# A nanobody against bacterial L-fuculose-phosphate aldolase

The target, L-fuculose-phosphate aldolase: MDILKQNIIAAKDDLILAARRAVSSGLQTGTGGNISVRVPGSGLMVVKASGVAFDECVHDNIVVTDFQGNVQEGNLKPTQEFVLHASLYEKYGNIGAIVHTHSPYSIAWTYTKKDLPLITQHAMLKLKHSIPNLSYDTPTIPKEGMLEIYKNMDEKSGLQAFLLEGHGIVAIGKSAVKACQTAELIEETAKIVYLDAVLKSTLKEL

The starting nanobody: DVQLQASGGGSVQAGGSLRLSCVASQNIEDFYLMGWYRQVPGSQRERVALISDDDTLYAGSVEGRFTISRDNAKNSIYLQMNNLKPEDSAVYYCRADEGGSYWGQGTQVTVSS

The site is mostly helical. One stretch of the target presents acidic D13 and D14, hydrophobic I16 and L17, and basic R20 and R21; a second runs from K174 and S175, in a loop, to helical V177, K178 and Q181. The nanobody meets this surface with its three CDR loops and part of its framework.

All structures and outcomes here come from computer prediction, and none has been tested in the laboratory. Residues are numbered sequentially along each chain, not by an antibody scheme. Every mutation is in the nanobody, and each mutant is compared with the working design, the best so far, which at first is the starting sequence.

1. R95→K alters a CDR3 arginine that forms a salt bridge with target D14. Predicted affinity falls sharply, and the mutant has no reliable binding pose. Lysine keeps the charge, so the bridge probably also depends on arginine's longer reach or its flat guanidinium group, which can donate hydrogen bonds to both oxygens of a carboxylate.

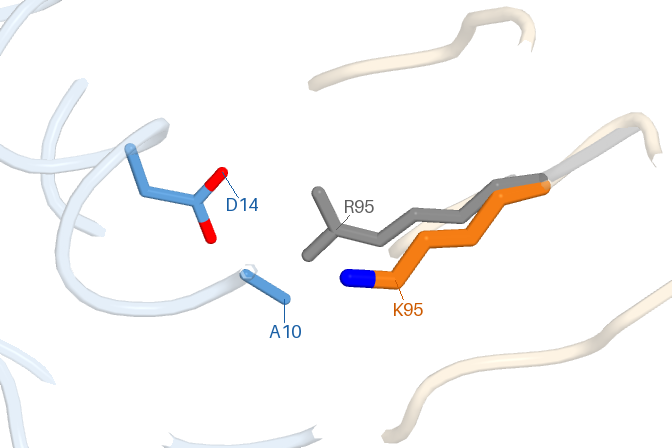
R95→K overlaid on the earlier pose near target A10 and D14, with the old side chain gray, the new one orange and target residues blue. These views use one predicted model apiece and draw its polar contacts as dashes; only those that persist from model to model count as bonds in the text.

2. L33→W in CDR1 comes with T56→I in CDR2. The leucine grazes target D14 and L17, and the threonine grazes L17. The result is a steep fall in predicted affinity, with no dependable placement of the nanobody. Tryptophan may be too bulky here, but the two mutations cannot be judged separately.

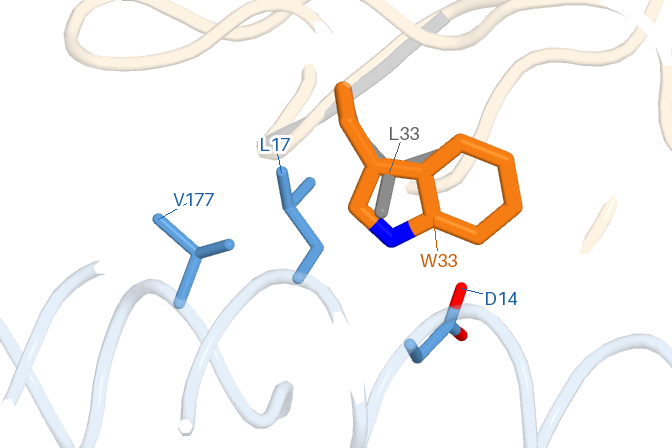
L33→W overlaid on the earlier pose near target D14, L17 and V177.

3. Y32→H replaces a CDR1 tyrosine that rests against target S175 and K178. Predicted affinity falls. Histidine touches the same two residues, while nanobody R45 gains a hydrogen bond to target Q6 and nanobody R95 a contact with target A10. These contacts do not explain the loss, though the smaller ring may cover less surface.

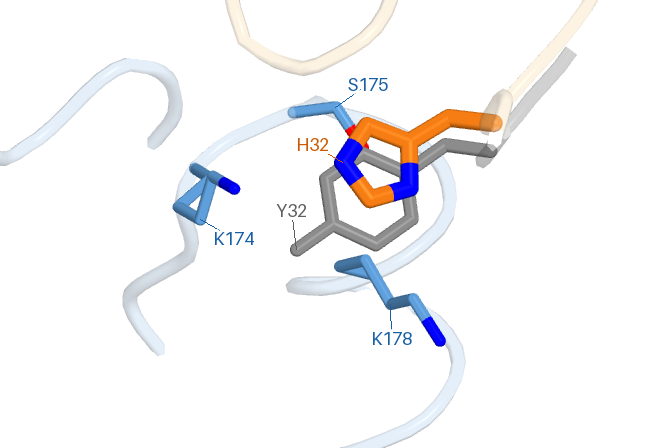
Y32→H beside target K174, S175 and K178.

4. S52→L changes a CDR2 serine in light contact with target L17, R21 and V177. Predicted affinity falls a long way, and no convincing pose emerges. Although two of those neighbours are hydrophobic, the space among them may admit only a small side chain.

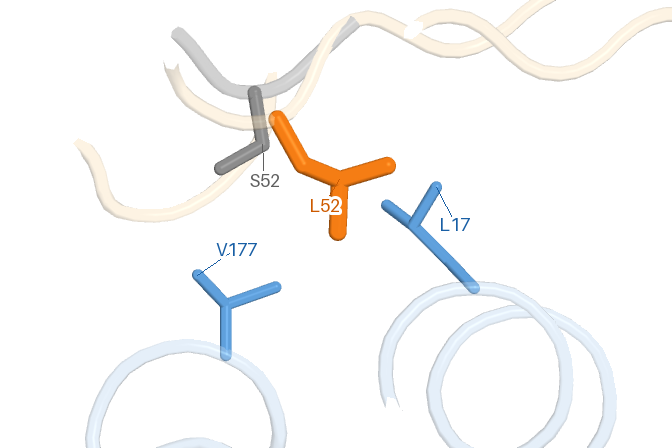
S52→L overlaid on the earlier pose near target L17 and V177.

5. Y32→H is now paired with E98→D in CDR3. The tyrosine lies against target S175 and K178, and the glutamate has no lasting contact. Predicted affinity rises greatly, and this mutant becomes the working design. H32 hydrogen-bonds to target S175 and packs against S175, V177 and K178, while D98 just reaches target K174. Since histidine alone was unfavorable, E98→D makes the difference in this background, perhaps by settling CDR3 beside the lysine. Whether it would help without H32 is untested.

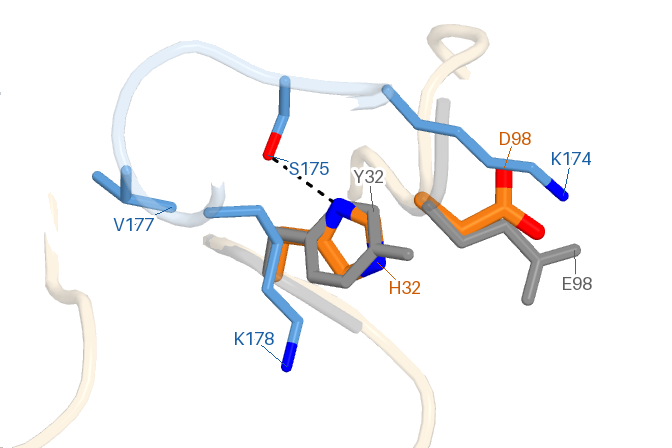
Y32→H and E98→D with target K174, S175, V177 and K178.

6. D55→E lengthens a CDR2 aspartate that lies against target R21 and pairs with its charge. There is a large fall in predicted affinity. The glutamate only brushes target L17 and R21, and the salt bridge is gone. One extra methylene probably carries the carboxylate out of position.

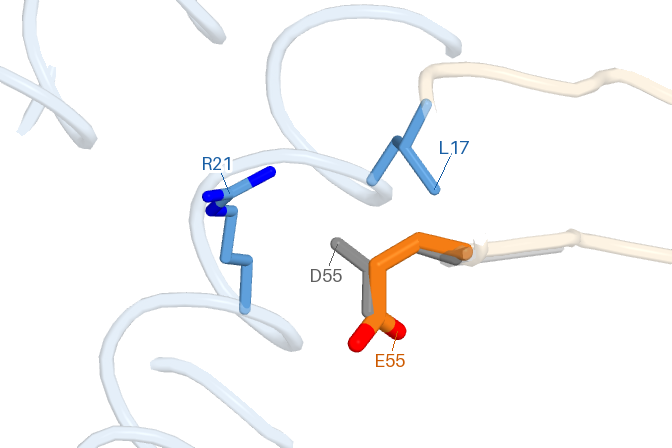
D55→E beside target L17 and R21.

7. S52→P returns to the CDR2 serine, which in the working design grazes target L17 and V177. Predicted affinity falls heavily, leaving no trustworthy pose. Proline restricts the backbone and, like leucine, lacks a hydroxyl, so serine may matter for the loop's shape as well as for its small size.

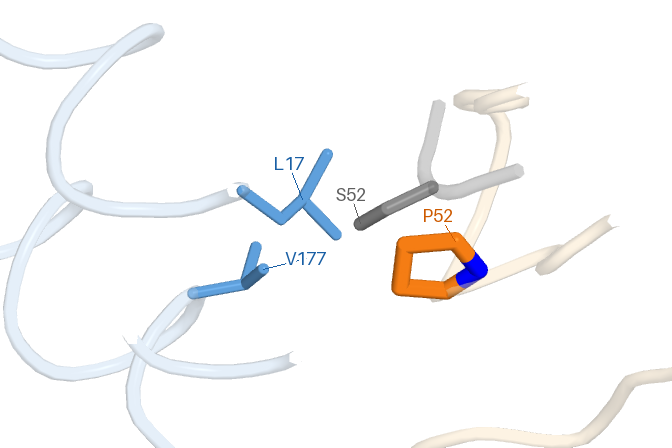
S52→P beside target L17 and V177.

8. R95→I puts a branched hydrocarbon in place of the arginine paired with target D14. The fall in predicted affinity is severe, and the complex has no well-defined arrangement. Isoleucine cannot form the salt bridge and would likely leave the target's carboxylate partly buried without a partner.

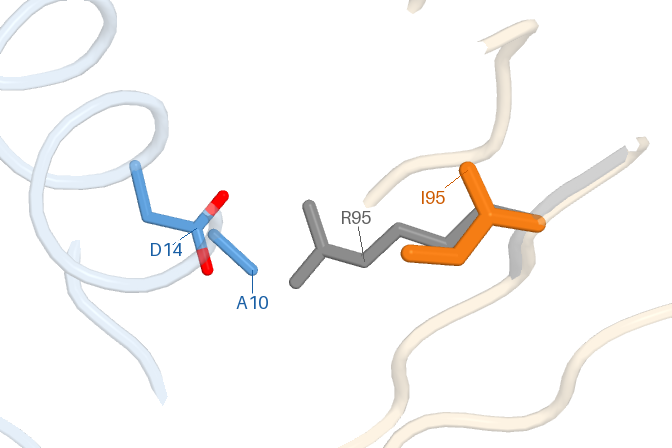
R95→I overlaid on the earlier pose near target A10 and D14.

9. E29→D in CDR1 accompanies D97→S in CDR3. E29 has no steady contact, whereas D97 sits near target D14, a charge of the same sign. Predicted affinity falls for the pair. D29 also makes no steady contact, S97 lightly touches target D14, and nanobody R95 gains packing against target A10. Removing a repulsion would be expected to help, so the contacts leave this result unexplained.

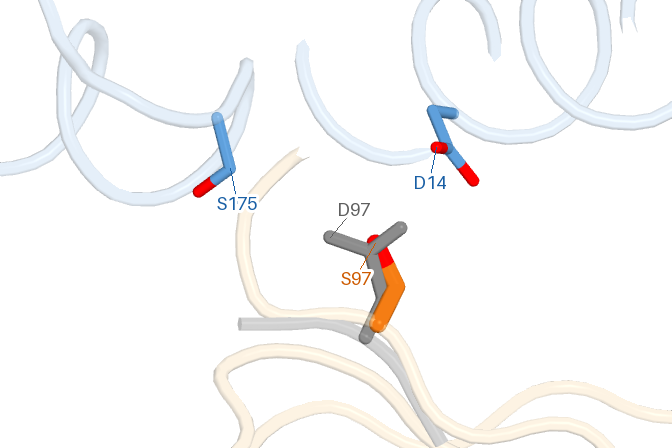
D97→S beside target D14 and S175.

10. D98→G removes the CDR3 side chain that just reaches target K174. Predicted affinity falls steeply, and no pose can be assigned with confidence. So light a contact hardly accounts for this. Glycine may loosen the loop, in addition to removing a charge that complements the lysine.

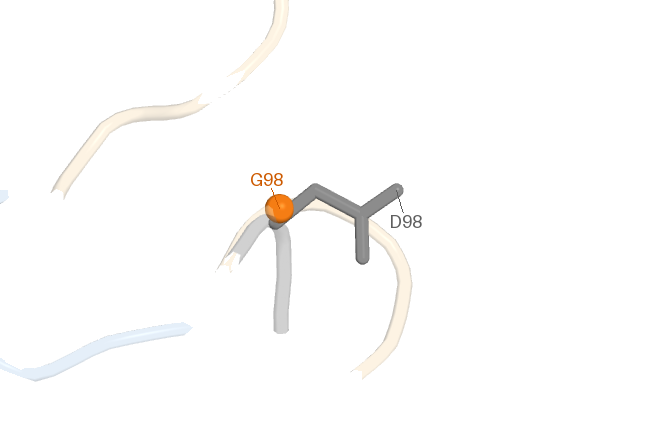
D98→G overlaid on the earlier pose, with no target residue close enough to draw.

11. R95→S substitutes a small polar residue for the arginine that bridges to target D14. Predicted affinity again falls sharply, without a reliable pose. Serine is neutral and probably too short to reach the aspartate. Taken with lysine and isoleucine, it suggests that this position needs arginine's charge and geometry together.

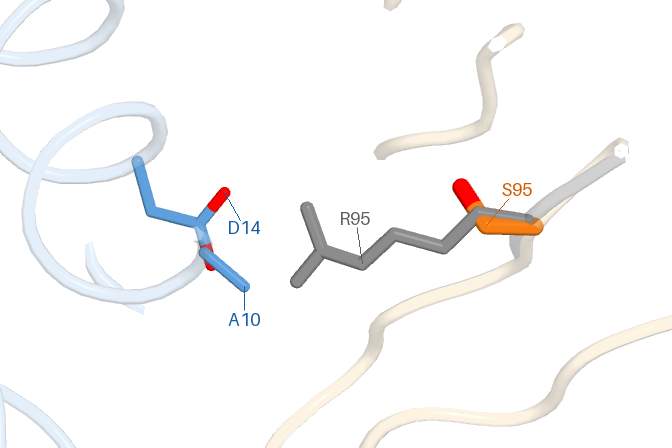
R95→S overlaid on the earlier pose near target A10 and D14.

12. L57→H changes a CDR2 leucine nestled against target I16, L17 and R20. A large fall in predicted affinity follows, and the nanobody finds no settled position. A flat, polar ring is probably a poor match for a patch made of two aliphatic side chains and the stem of an arginine.

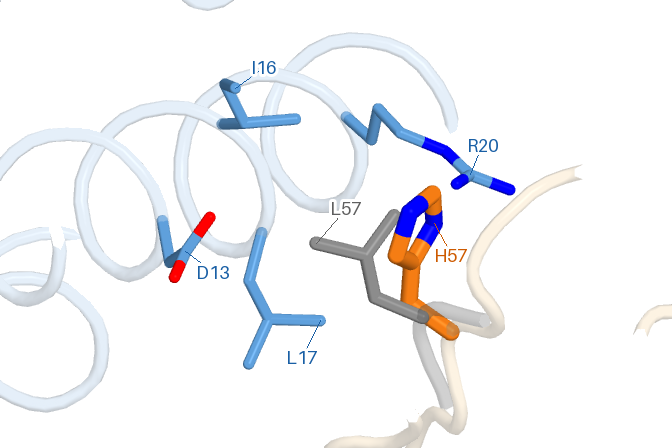
L57→H overlaid on the earlier pose near target D13, I16, L17 and R20.

13. L33→Y is combined with D53→W in CDR2. L33 grazes target D14 and L17, while D53 forms a salt bridge with target R21 and a hydrogen bond with target Q181. Predicted affinity falls markedly, and the nanobody docks differently. Y33 hydrogen-bonds to target Q121 and packs against Q121, M124 and L125; W53 lies on target K128 and H129. Losing the aspartate's polar contacts is a plausible cause, though added bulk at either position may contribute.

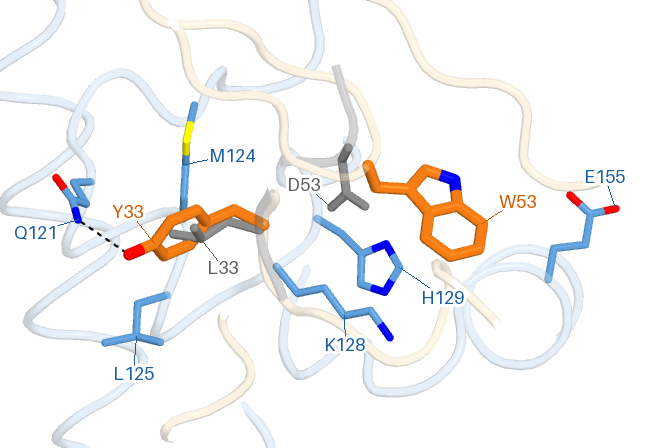
L33→Y and D53→W, with the earlier nanobody overlaid on the mutant's pose, near target Q121, M124, L125, K128 and H129.

14. L57→N puts an amide where leucine covers target I16, L17 and R20. Predicted affinity falls far, and the pose shifts. Of those three residues, asparagine touches only L17. Nanobody H32 loses its hydrogen bond to target S175 and its packing on K178, and contacts gained elsewhere, including a salt bridge from nanobody D53 to target K178, do not compensate. As with histidine, a polar group seems unable to anchor this patch.

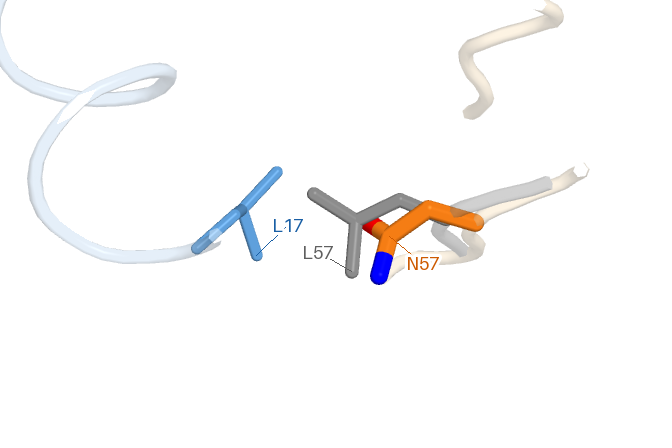
L57→N, with the earlier nanobody overlaid on the mutant's pose, beside target L17.

15. L50→I moves the branch point of a CDR2 leucine that presses on target D13 and L17. Predicted affinity falls substantially. Isoleucine keeps both contacts and some packing is gained elsewhere, but nanobody D53 loses its salt bridge with target R21. Branching next to the backbone may nudge CDR2 enough to break that nearby ion pair.

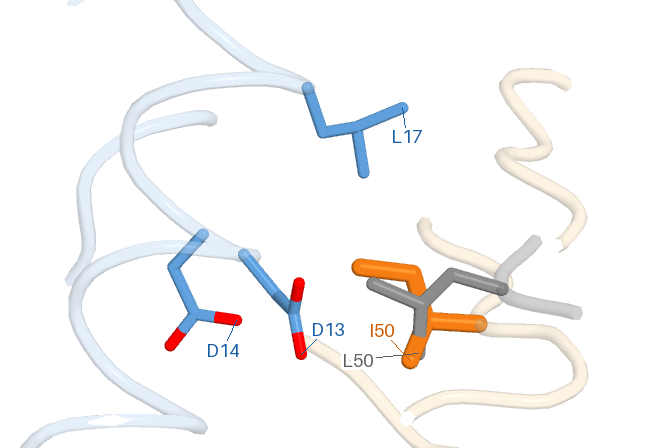
L50→I beside target D13, D14 and L17.

16. L33→K and T56→D introduce charges at two lightly engaged positions: L33 skims target D14 and L17, and T56 skims L17. Predicted affinity falls a great deal, and no credible pose remains. Either charge may be costly to bury beside the target's leucine, but the pairing hides which is responsible.

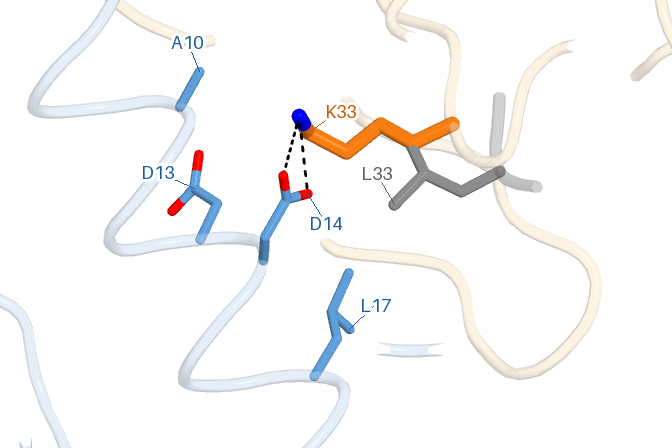
L33→K beside target A10, D13, D14 and L17.

17. D97→S, this time alone, replaces the CDR3 aspartate close to target D14. Predicted affinity rises, and the mutation joins the working design. S97 lightly touches target D14, and nanobody D98 now forms a salt bridge with target K174. Relief of the repulsion probably lets the loop sit more favorably. The comparison also points to E29→D as the liability in mutant 9, although its contacts do not show why.

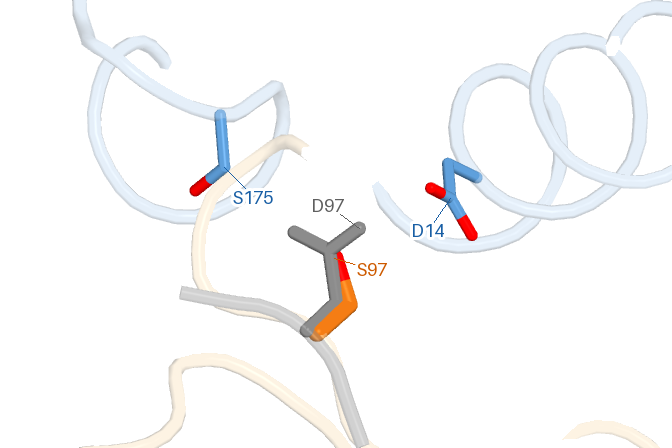
D97→S beside target D14 and S175.

The best design carries Y32→H, D97→S and E98→D. Its modelled interface is confident, and its predicted affinity is far above that of the starting nanobody.

Its sequence: DVQLQASGGGSVQAGGSLRLSCVASQNIEDFHLMGWYRQVPGSQRERVALISDDDTLYAGSVEGRFTISRDNAKNSIYLQMNNLKPEDSAVYYCRASDGGSYWGQGTQVTVSS

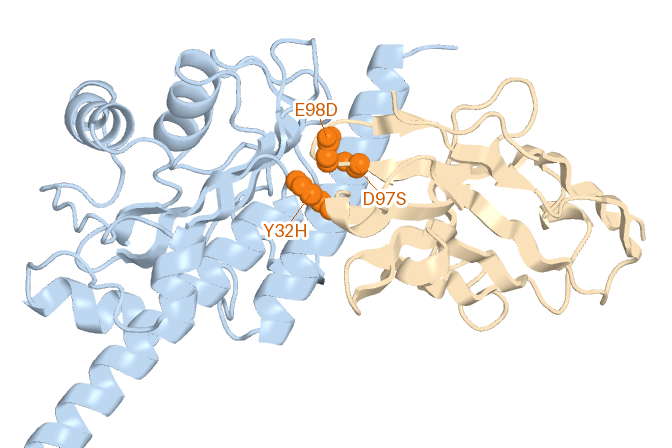
The final complex, with the target pale blue, the nanobody pale orange and the side chains that differ from the start as orange spheres.

Against this target, the predictions favor closely fitted charge pairs around a small hydrophobic patch. Nanobody position 95 needs arginine opposite target D14, with neutral serine preferred to aspartate at neighbouring 97. Aspartates at nanobody 53 and 55 engage target R21, and another at 98 pairs with target K174. Leucines at nanobody 50 and 57 cover target L17 and its surroundings. Histidine at 32 hydrogen-bonds to target S175, but is favored only in the company of D98. The framework contacts, never varied, persist: nanobody Y37 and R47 hold target D13, while Q44 and R45 rest against target K5, Q6 and I9.

The predictions disfavor polar residues at nanobody 57, leucine or proline at 52, glycine at 98 and, in the one pairing tried, aspartate at 29. Bulky or charged residues at 33 are also suspect, though they were tested only alongside other mutations. Even R95→K, D55→E and L50→I sharply lower predicted affinity, so side-chain length and shape appear to matter here as much as chemical class.